Substitutions in a helical minibinder against a Rhodanobacteraceae AAA domain protein

The binder covered a surface of the target where short strands and the edge of a helix meet loops that mix charged and nonpolar side chains. All structures and all shifts in binding were computed, and none was checked by experiment.

Target: MNLDNSESQLSSRLFDRVLASKQNLVAVETVDVADVMAQFRQFALRSGQSIYQWQDDLGISSLREGEVRVPGSKRMADALRYILQSMHFGIYIFTEAEGHLRPPNTGLLRQIGRARGGNERKVVFIGAKLNMPESLEEVTEHLSVERIMPQRPRLRDGRWVI

Starting binder, 68 residues: EEDEEEEEEDRQQFIKAIRRLIRLLEKIAEALEQGSGGSSDEELRRLMNRAKDVFYMAMAFVRSLARQ

A model of the two together, with the target as the first chain:
């Protein structure tokens, strides 16, 4: 039961922080986007939580079913409209938001960020340098992977180093 | 004509999602017929979660048609 404790705890720590955020928009800064995405994929495979990814010009897909796309979700604005109308809680990851954080997308994101009620959704931006427009700052929580999970300790001279 | 091409792409994505859902439901039925075990229950749970995701993604197309 405690095998892989280190890996499970690191993945749970990031995921728990995203879910615990009181904001519907979460900006996750990391130097290694692929590693963070791998952590979300592992969590999606182990849990009942639906986690999706939007890819520019491909659309929204589930981390459990990468070959299936939400029809009509290739453009970010259309993907955001889908998210606004979603009937179930889901986490939607955007790693390719550069160049798209402008109208109408910023207006749609603000609507998502201010939404309250029974059908909550999370939009998670992941990237090395996330320049969120000022209009979104009040509805976005910023997390740094390096602050949550400092560089993973590795043995150095037979002892842990941070 | 650009609208027609975009509508055809959306239809093809919907068909792909529906076909995937059918395959997942078939696997779920097979798992139930073979009975349960520890690892069998976990596989069933994973199949159901995958089917859930595909189902909700497919529903986007129904909503798109309703807006027309």
């Amino acid at each position: 039961m405690n095998l892989d404790n280190s890996e499970s705890q690191l993945s749970s720590r990031l995921f728990d922080r995203v879910l615990a955020s009181k904001q519907n928009l979460v900006a996750v800064e990391t130097v290694d986007v692929a590693d963070v995405m791998a952590q979300f994929r592992q969590f999606a495979l182990r849990s009942g939580q639906s986690i999706y990814q939007w890819q520019d010009d491909l659309g929204i897909s589930s981390l459990r079913e990468g070959e299936v796309r939400v029809p009509g979700s290739k453009r970010m604005a259309d993907a955001l409209r889908y998210i606004l109308q979603s009937m179930h809680f889901g986490i939607y990851i955007f790693t390719e938001a550069e160049g798209h954080l402008r109208p109408p997308n910023t207006g749609l994101l603000r609507q998502i960020g201010r939404a309250r009620g029974g059908n909550e959704r999370k939009v998670v931006f992941i990237g090395a340098k996330l320049n969120m427009p000022e209009s979104l700052e009040e509805v976005t929580e910023h997390l740094s992977v390096e602050r949550i999970m400092p560089q993973r300790p590795r043995l150095r001279d037979g002892r842990w180093v941070i | 004509e650009e609208d027609e091409e975009e509508e055809e792409e959306d239809r093809q994505q919907f068909i792909k999602a529906i076909r995937r859902l059918i395959r997942l439901l078939e696997k779920i039925a097979e798992a139930l017929e073979q009975g349960s075990g520890g690892s069998s229950d976990e596989e069933l749970r994973r199949l159901m979660n995958r089917a859930k995701d595909v189902f909700y993604m497919a529903m986007a197309f129904v909503r798109s048609l309703a807006r027309q």

Substituted residues are always the binder's, and their partners are marked as the target's.

Variant 1. Leucine went in place of Glu9, arginine of Phe14, glutamine of Arg20 and phenylalanine of Met57. Glu9 and Arg20 had formed salt bridges with target Lys74 and Glu65, while Met57 lay among target Tyr52, Ser61, Ser62, Val68 and Val70. In silico, the set should lower affinity sharply. Phe57 kept those neighbours, but both salt bridges vanished, a plausible cost.

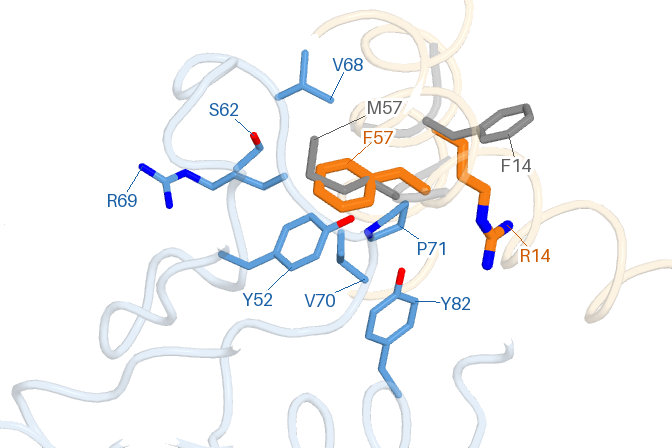
Phe57 and Arg14 near target Tyr52, Val70 and Pro71, with old side chains gray, new ones orange and target residues blue. Throughout, dashed lines are the polar contacts of just the one model drawn; some don't hold up in repeat predictions, and the text doesn't count them.

Variant 2. This had glutamine in place of Lys16, isoleucine of Arg20, methionine of Asp53 and proline of Arg63. Asp53 had hydrogen-bonded to target Ser50 and Ser62 and paired with target Arg64. Computed affinity declined steeply, and no reliable placement emerged. Methionine cannot reproduce that network, and proline may have disturbed the second helix.

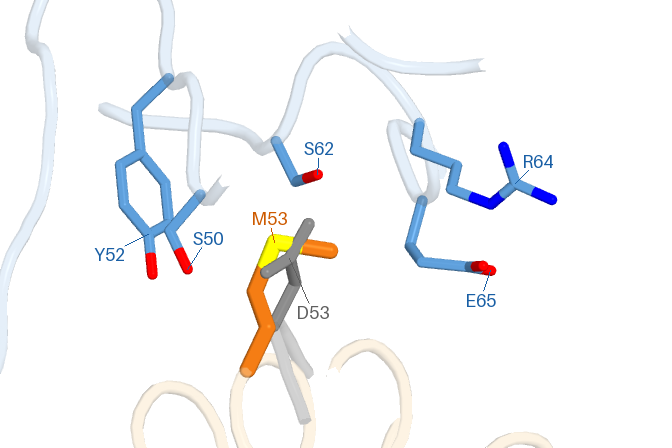
Methionine in place of Asp53, near target Ser50, Ser62 and Arg64.

Variant 3. Alanine went in place of Asp10, asparagine of Tyr56, glycine of Ala60 and tyrosine of Phe61. Asp10 and Phe61 had rested on target Pro71, Tyr56 and Ala60 by target Tyr82. The predicted consequence was stronger binding, and all four substitutions entered the current lead. Binder Gln13 took over Asp10's hydrogen bond to the target Gly72 backbone, but the largely similar contacts did not explain the gain.

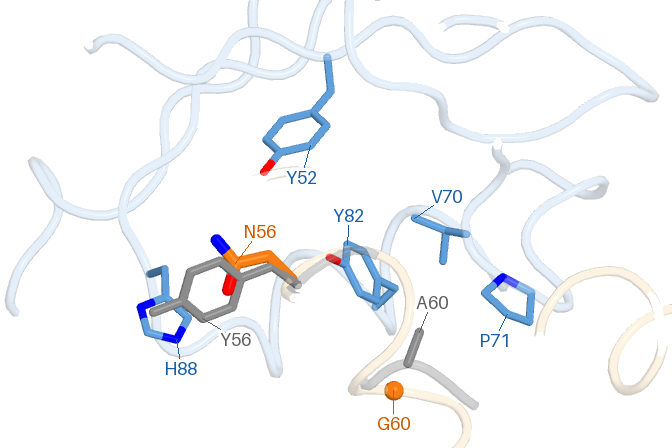
Asn56 and Gly60 in place of tyrosine and alanine, near target Tyr82 and His88.

Variant 4. Glutamine stood in place of Ala10, glutamate of Asn49, asparagine of Lys52 and threonine of Asp53. Asn49 and Lys52 had bonded to the backbone of target Ser47 and Gly48. According to the model, binding decreased greatly. Glu49 picked up the salt bridge to target Arg64, apparently too little to offset the hydrogen bonds lost at positions 49, 52 and 53.

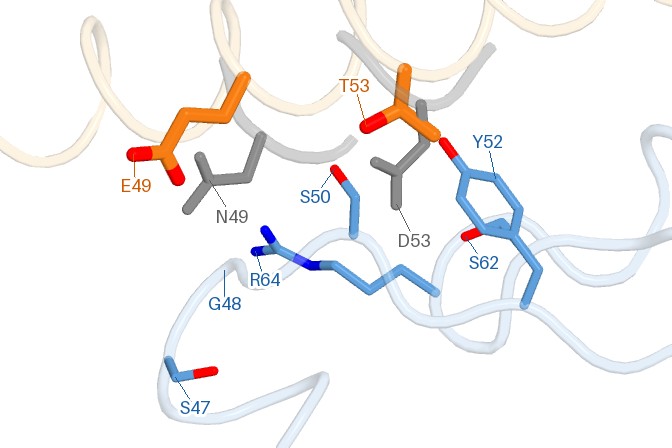
Thr53 and Glu49 in place of aspartate and asparagine, near target Ser50, Ser62 and Arg64.

Variant 5. This carried leucine in place of both Ala10 and Lys52, tyrosine of Leu24 and threonine of Asp53. Ala10 had touched target Pro71, and Leu24 had grazed target Glu65. The computed verdict was much worse binding, with uncertain docking. Removing polar anchors at 52 and 53 again was a likely cause.

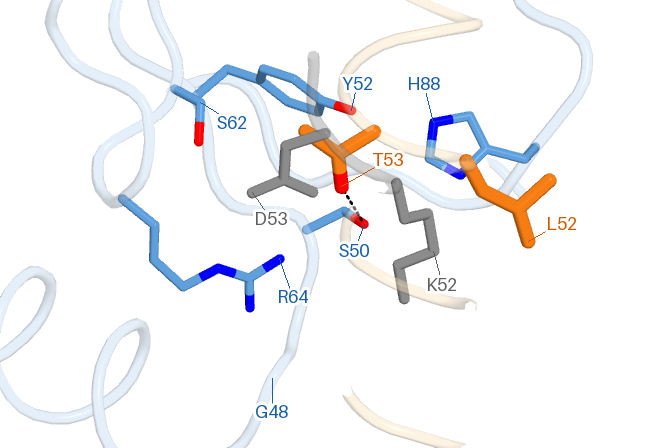
Thr53 and Leu52 in place of aspartate and lysine, near target Gly48, Ser50 and Arg64.

Variant 6. Lysine went in place of Glu6 and Arg45, alanine of Arg50 and arginine of Lys52. Glu6 and Arg50 had paired with target Arg75 and Glu65. In silico, these should leave affinity about unchanged, and they were not kept. Arg52 retained the bond to target Gly48 and added one to target Ser50. Either the two lost salt bridges mattered little or this compensated.

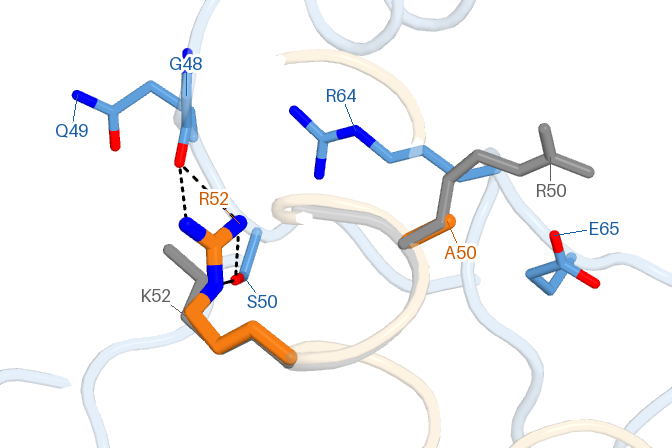
Arg52 and Ala50 in place of lysine and arginine, near target Gly48, Ser50 and Glu65.

Variant 7. Arginine stood in place of Glu9, threonine of Phe14, glycine of Asn49 and leucine of Lys52. Glu9 had paired with target Lys74, and Phe14 had leaned on target Pro71. Modelled affinity fell far below the current lead's. The salt bridge and the bonds to target Ser47 and Gly48 disappeared and cover of Pro71 thinned, probably loosening both helices.

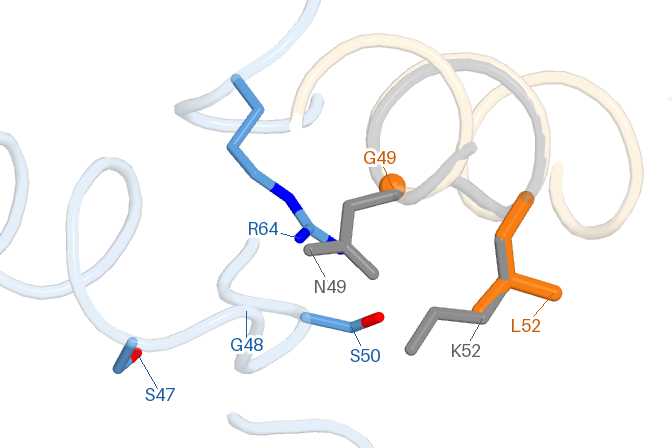
Gly49 and Leu52 in place of asparagine and lysine, near target Ser47, Gly48 and Arg64.

Variant 8. Aspartate went in place of Glu6 and Gln13, methionine of Leu24 and isoleucine of Met57, which had spanned the target's strands and adjoining loop. The predicted consequence was weaker binding. Ile57 reached only target Tyr52 and Val70, suggesting that a shorter, branched chain fitted less well, although the links to target Arg75 and Gly72 were also lost.

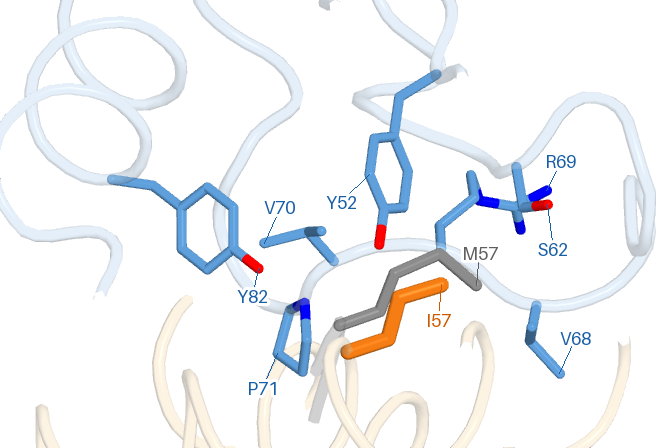
Isoleucine in place of Met57, near target Tyr52, Ser62, Val68 and Val70.

Variant 9. This had leucine in place of Glu9, histidine of Asn49 and Asn56, and serine of Asp53. Asn56 had contacted target Tyr82 and His88. According to the model, binding dropped heavily. His56 preserved those contacts and Ser53 bonded to target Tyr52, so suspicion fell on the broken salt bridges to target Lys74 and Arg64 and several lost hydrogen bonds.

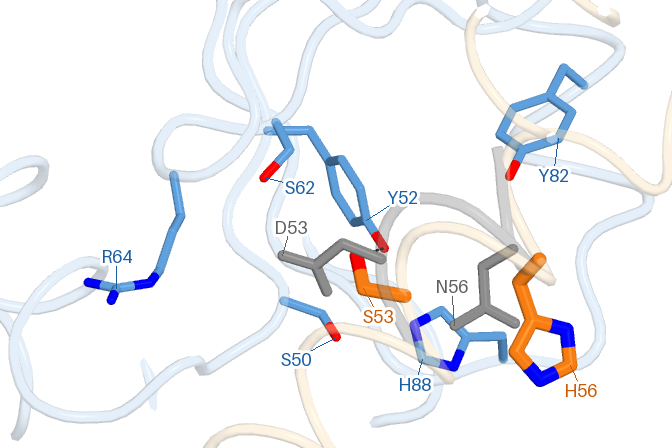
Ser53 and His56 in place of aspartate and asparagine, near target Tyr52, Arg64 and His88.

Variant 10. Arginine stood in place of Phe14, aspartate of Leu24, lysine of Arg45 and histidine of Arg50, which had lain against target Arg64 and Glu65. The computed verdict was far poorer binding, without a trustworthy pose. Since variant 6 had tolerated changes at 45 and 50, the charges introduced at nonpolar positions 14 and 24 were likelier causes.

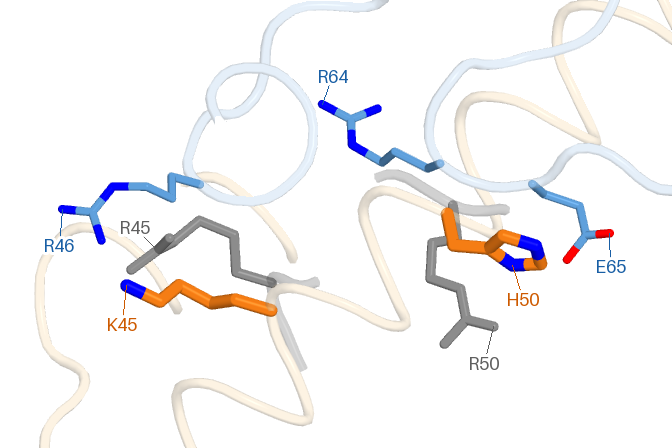
His50 and Lys45, each in place of arginine, near target Arg46, Arg64 and Glu65.

Variant 11. Alanine went in place of Glu26, serine of Asp53, glycine of Ala58 and methionine of Arg63. Glu26 and Ala58 had lacked stable partners, and Arg63 had only brushed target Gln85. In silico, the combination should lower affinity. Met63 settled against target Tyr82 and Gln85, and binder Arg20 gained a salt bridge to target Glu67, but losing the Asp53 network probably outweighed both.

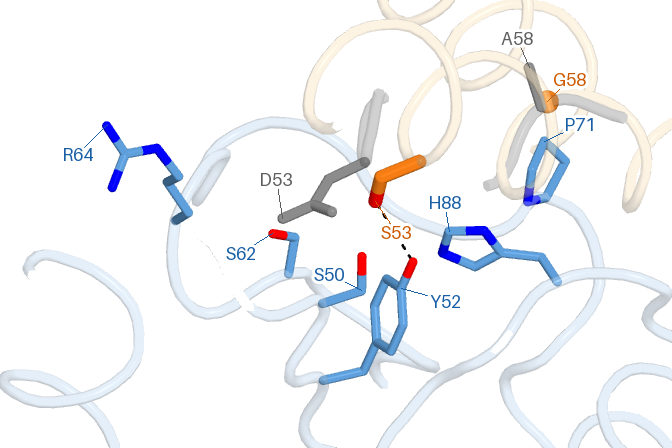
Ser53 and Gly58 in place of aspartate and alanine, near target Tyr52, Arg64 and Pro71.

Variant 12. This carried lysine in place of Gln13, tyrosine of Arg20, threonine of Asn56 and asparagine of Met57. Arg20 had rested on target Val68 while pairing with target Glu65. Predicted affinity declined severely, and the binder's position became unclear. Tyrosine lacks that charge, and short, polar asparagine probably suited methionine's partly nonpolar site poorly.

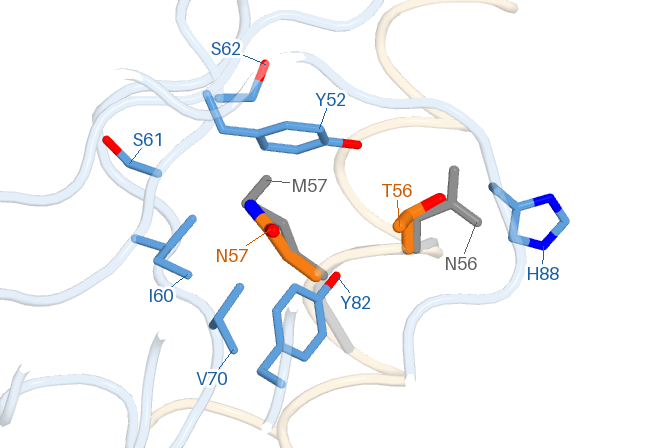
Asn57 and Thr56, laid onto the earlier design's pose, near target Tyr52, Val70 and Tyr82.

Variant 13. Lysine stood in place of Glu6, valine of Ala17, glutamate of Val54 and leucine of Arg63. Ala17 had skimmed target Val68, and Val54 had pressed against target Glu65. The modelled consequence was much weaker binding, with no dependable complex. Repulsion between Glu54 and target Glu65 was one plausible reason.

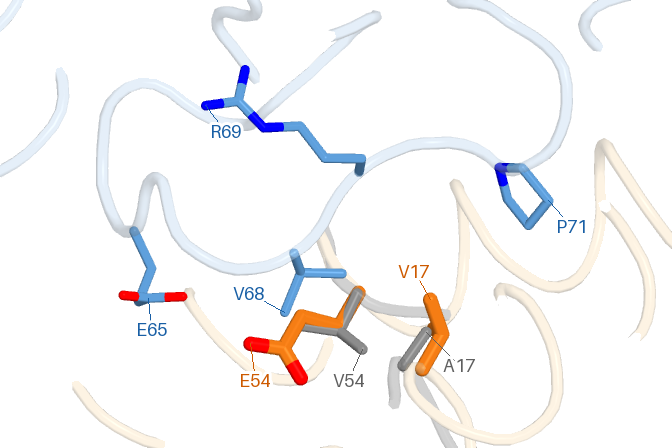
Glu54 and Val17 in place of valine and alanine, near target Glu65 and Val68.

Variant 14. Threonine went in place of Glu9, phenylalanine of Arg20 and Met57, and asparagine of Asp53. The three charged residues had paired with target Lys74, Glu65 and Arg64. According to the model, binding decreased greatly and docking was unresolved. Neutralizing all three at once may have sufficed.

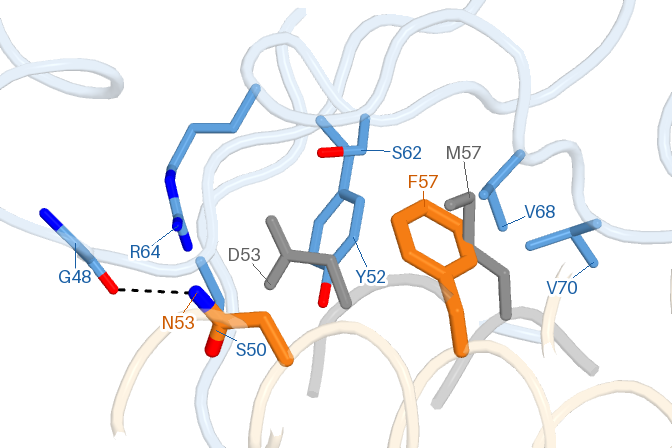
Phe57 and Asn53 in place of methionine and aspartate, near target Tyr52, Ser62 and Arg64.

Variant 15. This had aspartate in place of Glu6, threonine of Arg20, phenylalanine of Met57 and isoleucine of Tyr61, whose ring had covered target Pro71. The computed verdict was far worse binding, with placement in doubt. As in variants 1 and 14, a rigid ring at 57 coincided with losing Arg20, so their effects could not be separated.

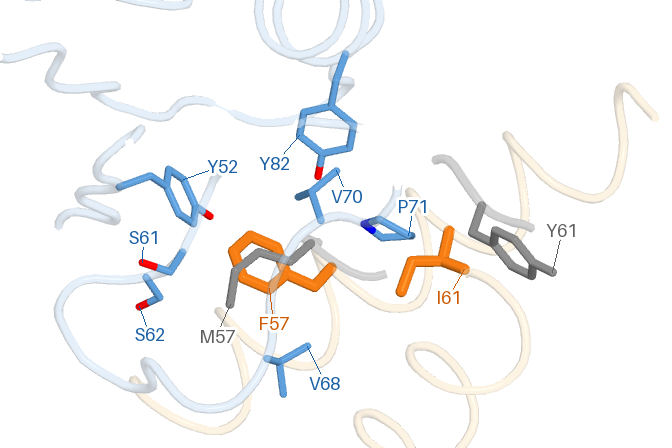
Phe57 and Ile61 in place of methionine and tyrosine, near target Tyr52, Val70 and Pro71.

Variant 16. Proline stood in place of Ala17, glutamate of Arg20, glutamine of Asp53 and leucine of Met57. Ala17 and Arg20 had both faced target Val68. In silico, affinity should fall steeply, and no convincing pose was found. Proline may have kinked the first helix, and Glu20 would be expected to repel target Glu65.

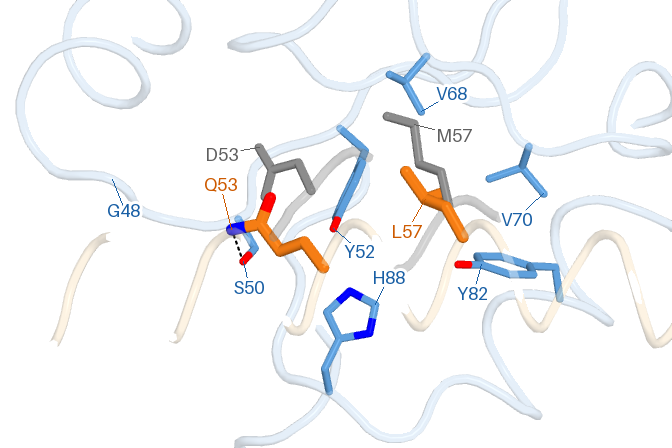
Leu57 and Gln53 in place of methionine and aspartate, near target Ser50, Tyr52 and Val70.

Variant 17. Isoleucine went in place of Lys16, lysine of Arg20 and Asn49, and glutamate of Asp53. Lys16 had bonded to the backbone of target Glu67. Computed affinity sank well below the current lead's. That bond was lost, though positions 20 and 53 kept their salt bridges. The longer Glu53 missed target Ser50 and approached the like-charged target Glu65, suggesting that length mattered alongside charge.

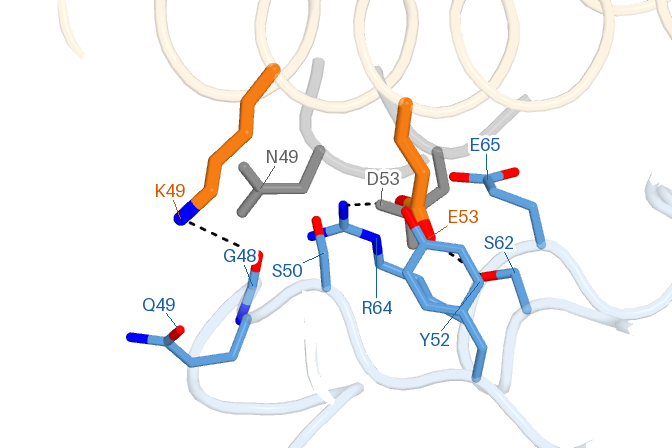
Glu53 and Lys49 in place of aspartate and asparagine, near target Ser50, Arg64 and Glu65.

Variant 18. This carried proline in place of Glu4, glutamine of Lys16, methionine of Arg63 and valine of Ser64. Lys16 had held target Glu67 and Arg63 had grazed target Gln85, while the other two had no lasting partners. The predicted consequence was stronger binding, and all four were kept. Gln16 retained the backbone bond, Met63 lay against target Arg81, Tyr82 and Gln85, and Val64 reached target Pro71. The added nonpolar contact probably helped, though no substitution was tested alone.

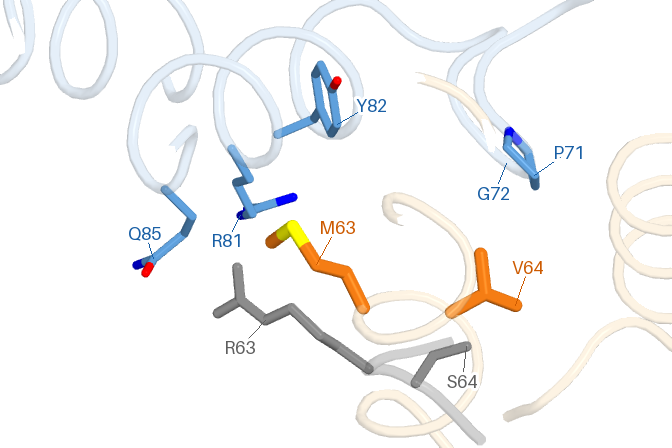
Met63 and Val64 near target Pro71, Arg81, Tyr82 and Gln85, with the old binder laid onto the new pose.

Variant 18, which included the substitutions of variant 3, was the best design overall. It had a confidently modelled interface and was predicted to bind far better than the start.

Final binder: EEDPEEEEEARQQFIQAIRRLIRLLEKIAEALEQGSGGSSDEELRRLMNRAKDVFNMAMGYVMVLARQ

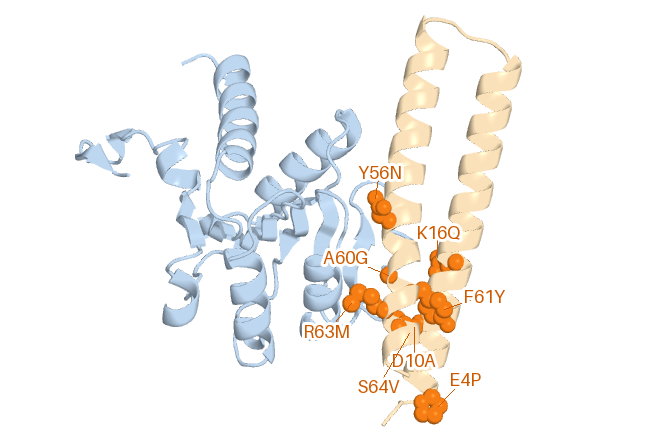
The final complex, with the target pale blue, the binder pale orange and side chains that differ from the start as orange spheres.

For this target, the predictions favor three central binder residues: a short acid, Asp53, for target Ser50, Ser62 and Arg64; a flexible nonpolar chain, Met57, between target Tyr52, Val68 and Val70; and Arg20 for target Glu65. Every variant that replaced one of them fared worse, although always with other substitutions present.

Around that centre, the models favor nonpolar or aromatic binder side chains at 10, 14, 61 and 64 over target Pro71, methionine at 63 against the target's helix, and glutamate at 9 for target Lys74. Hydrogen-bond donors at binder positions 13, 16 and 52 suit the exposed backbone of the target's loops. The predictions argue against acids facing target Glu65, proline in mid-helix, and trading the central polar contacts for hydrophobic bulk.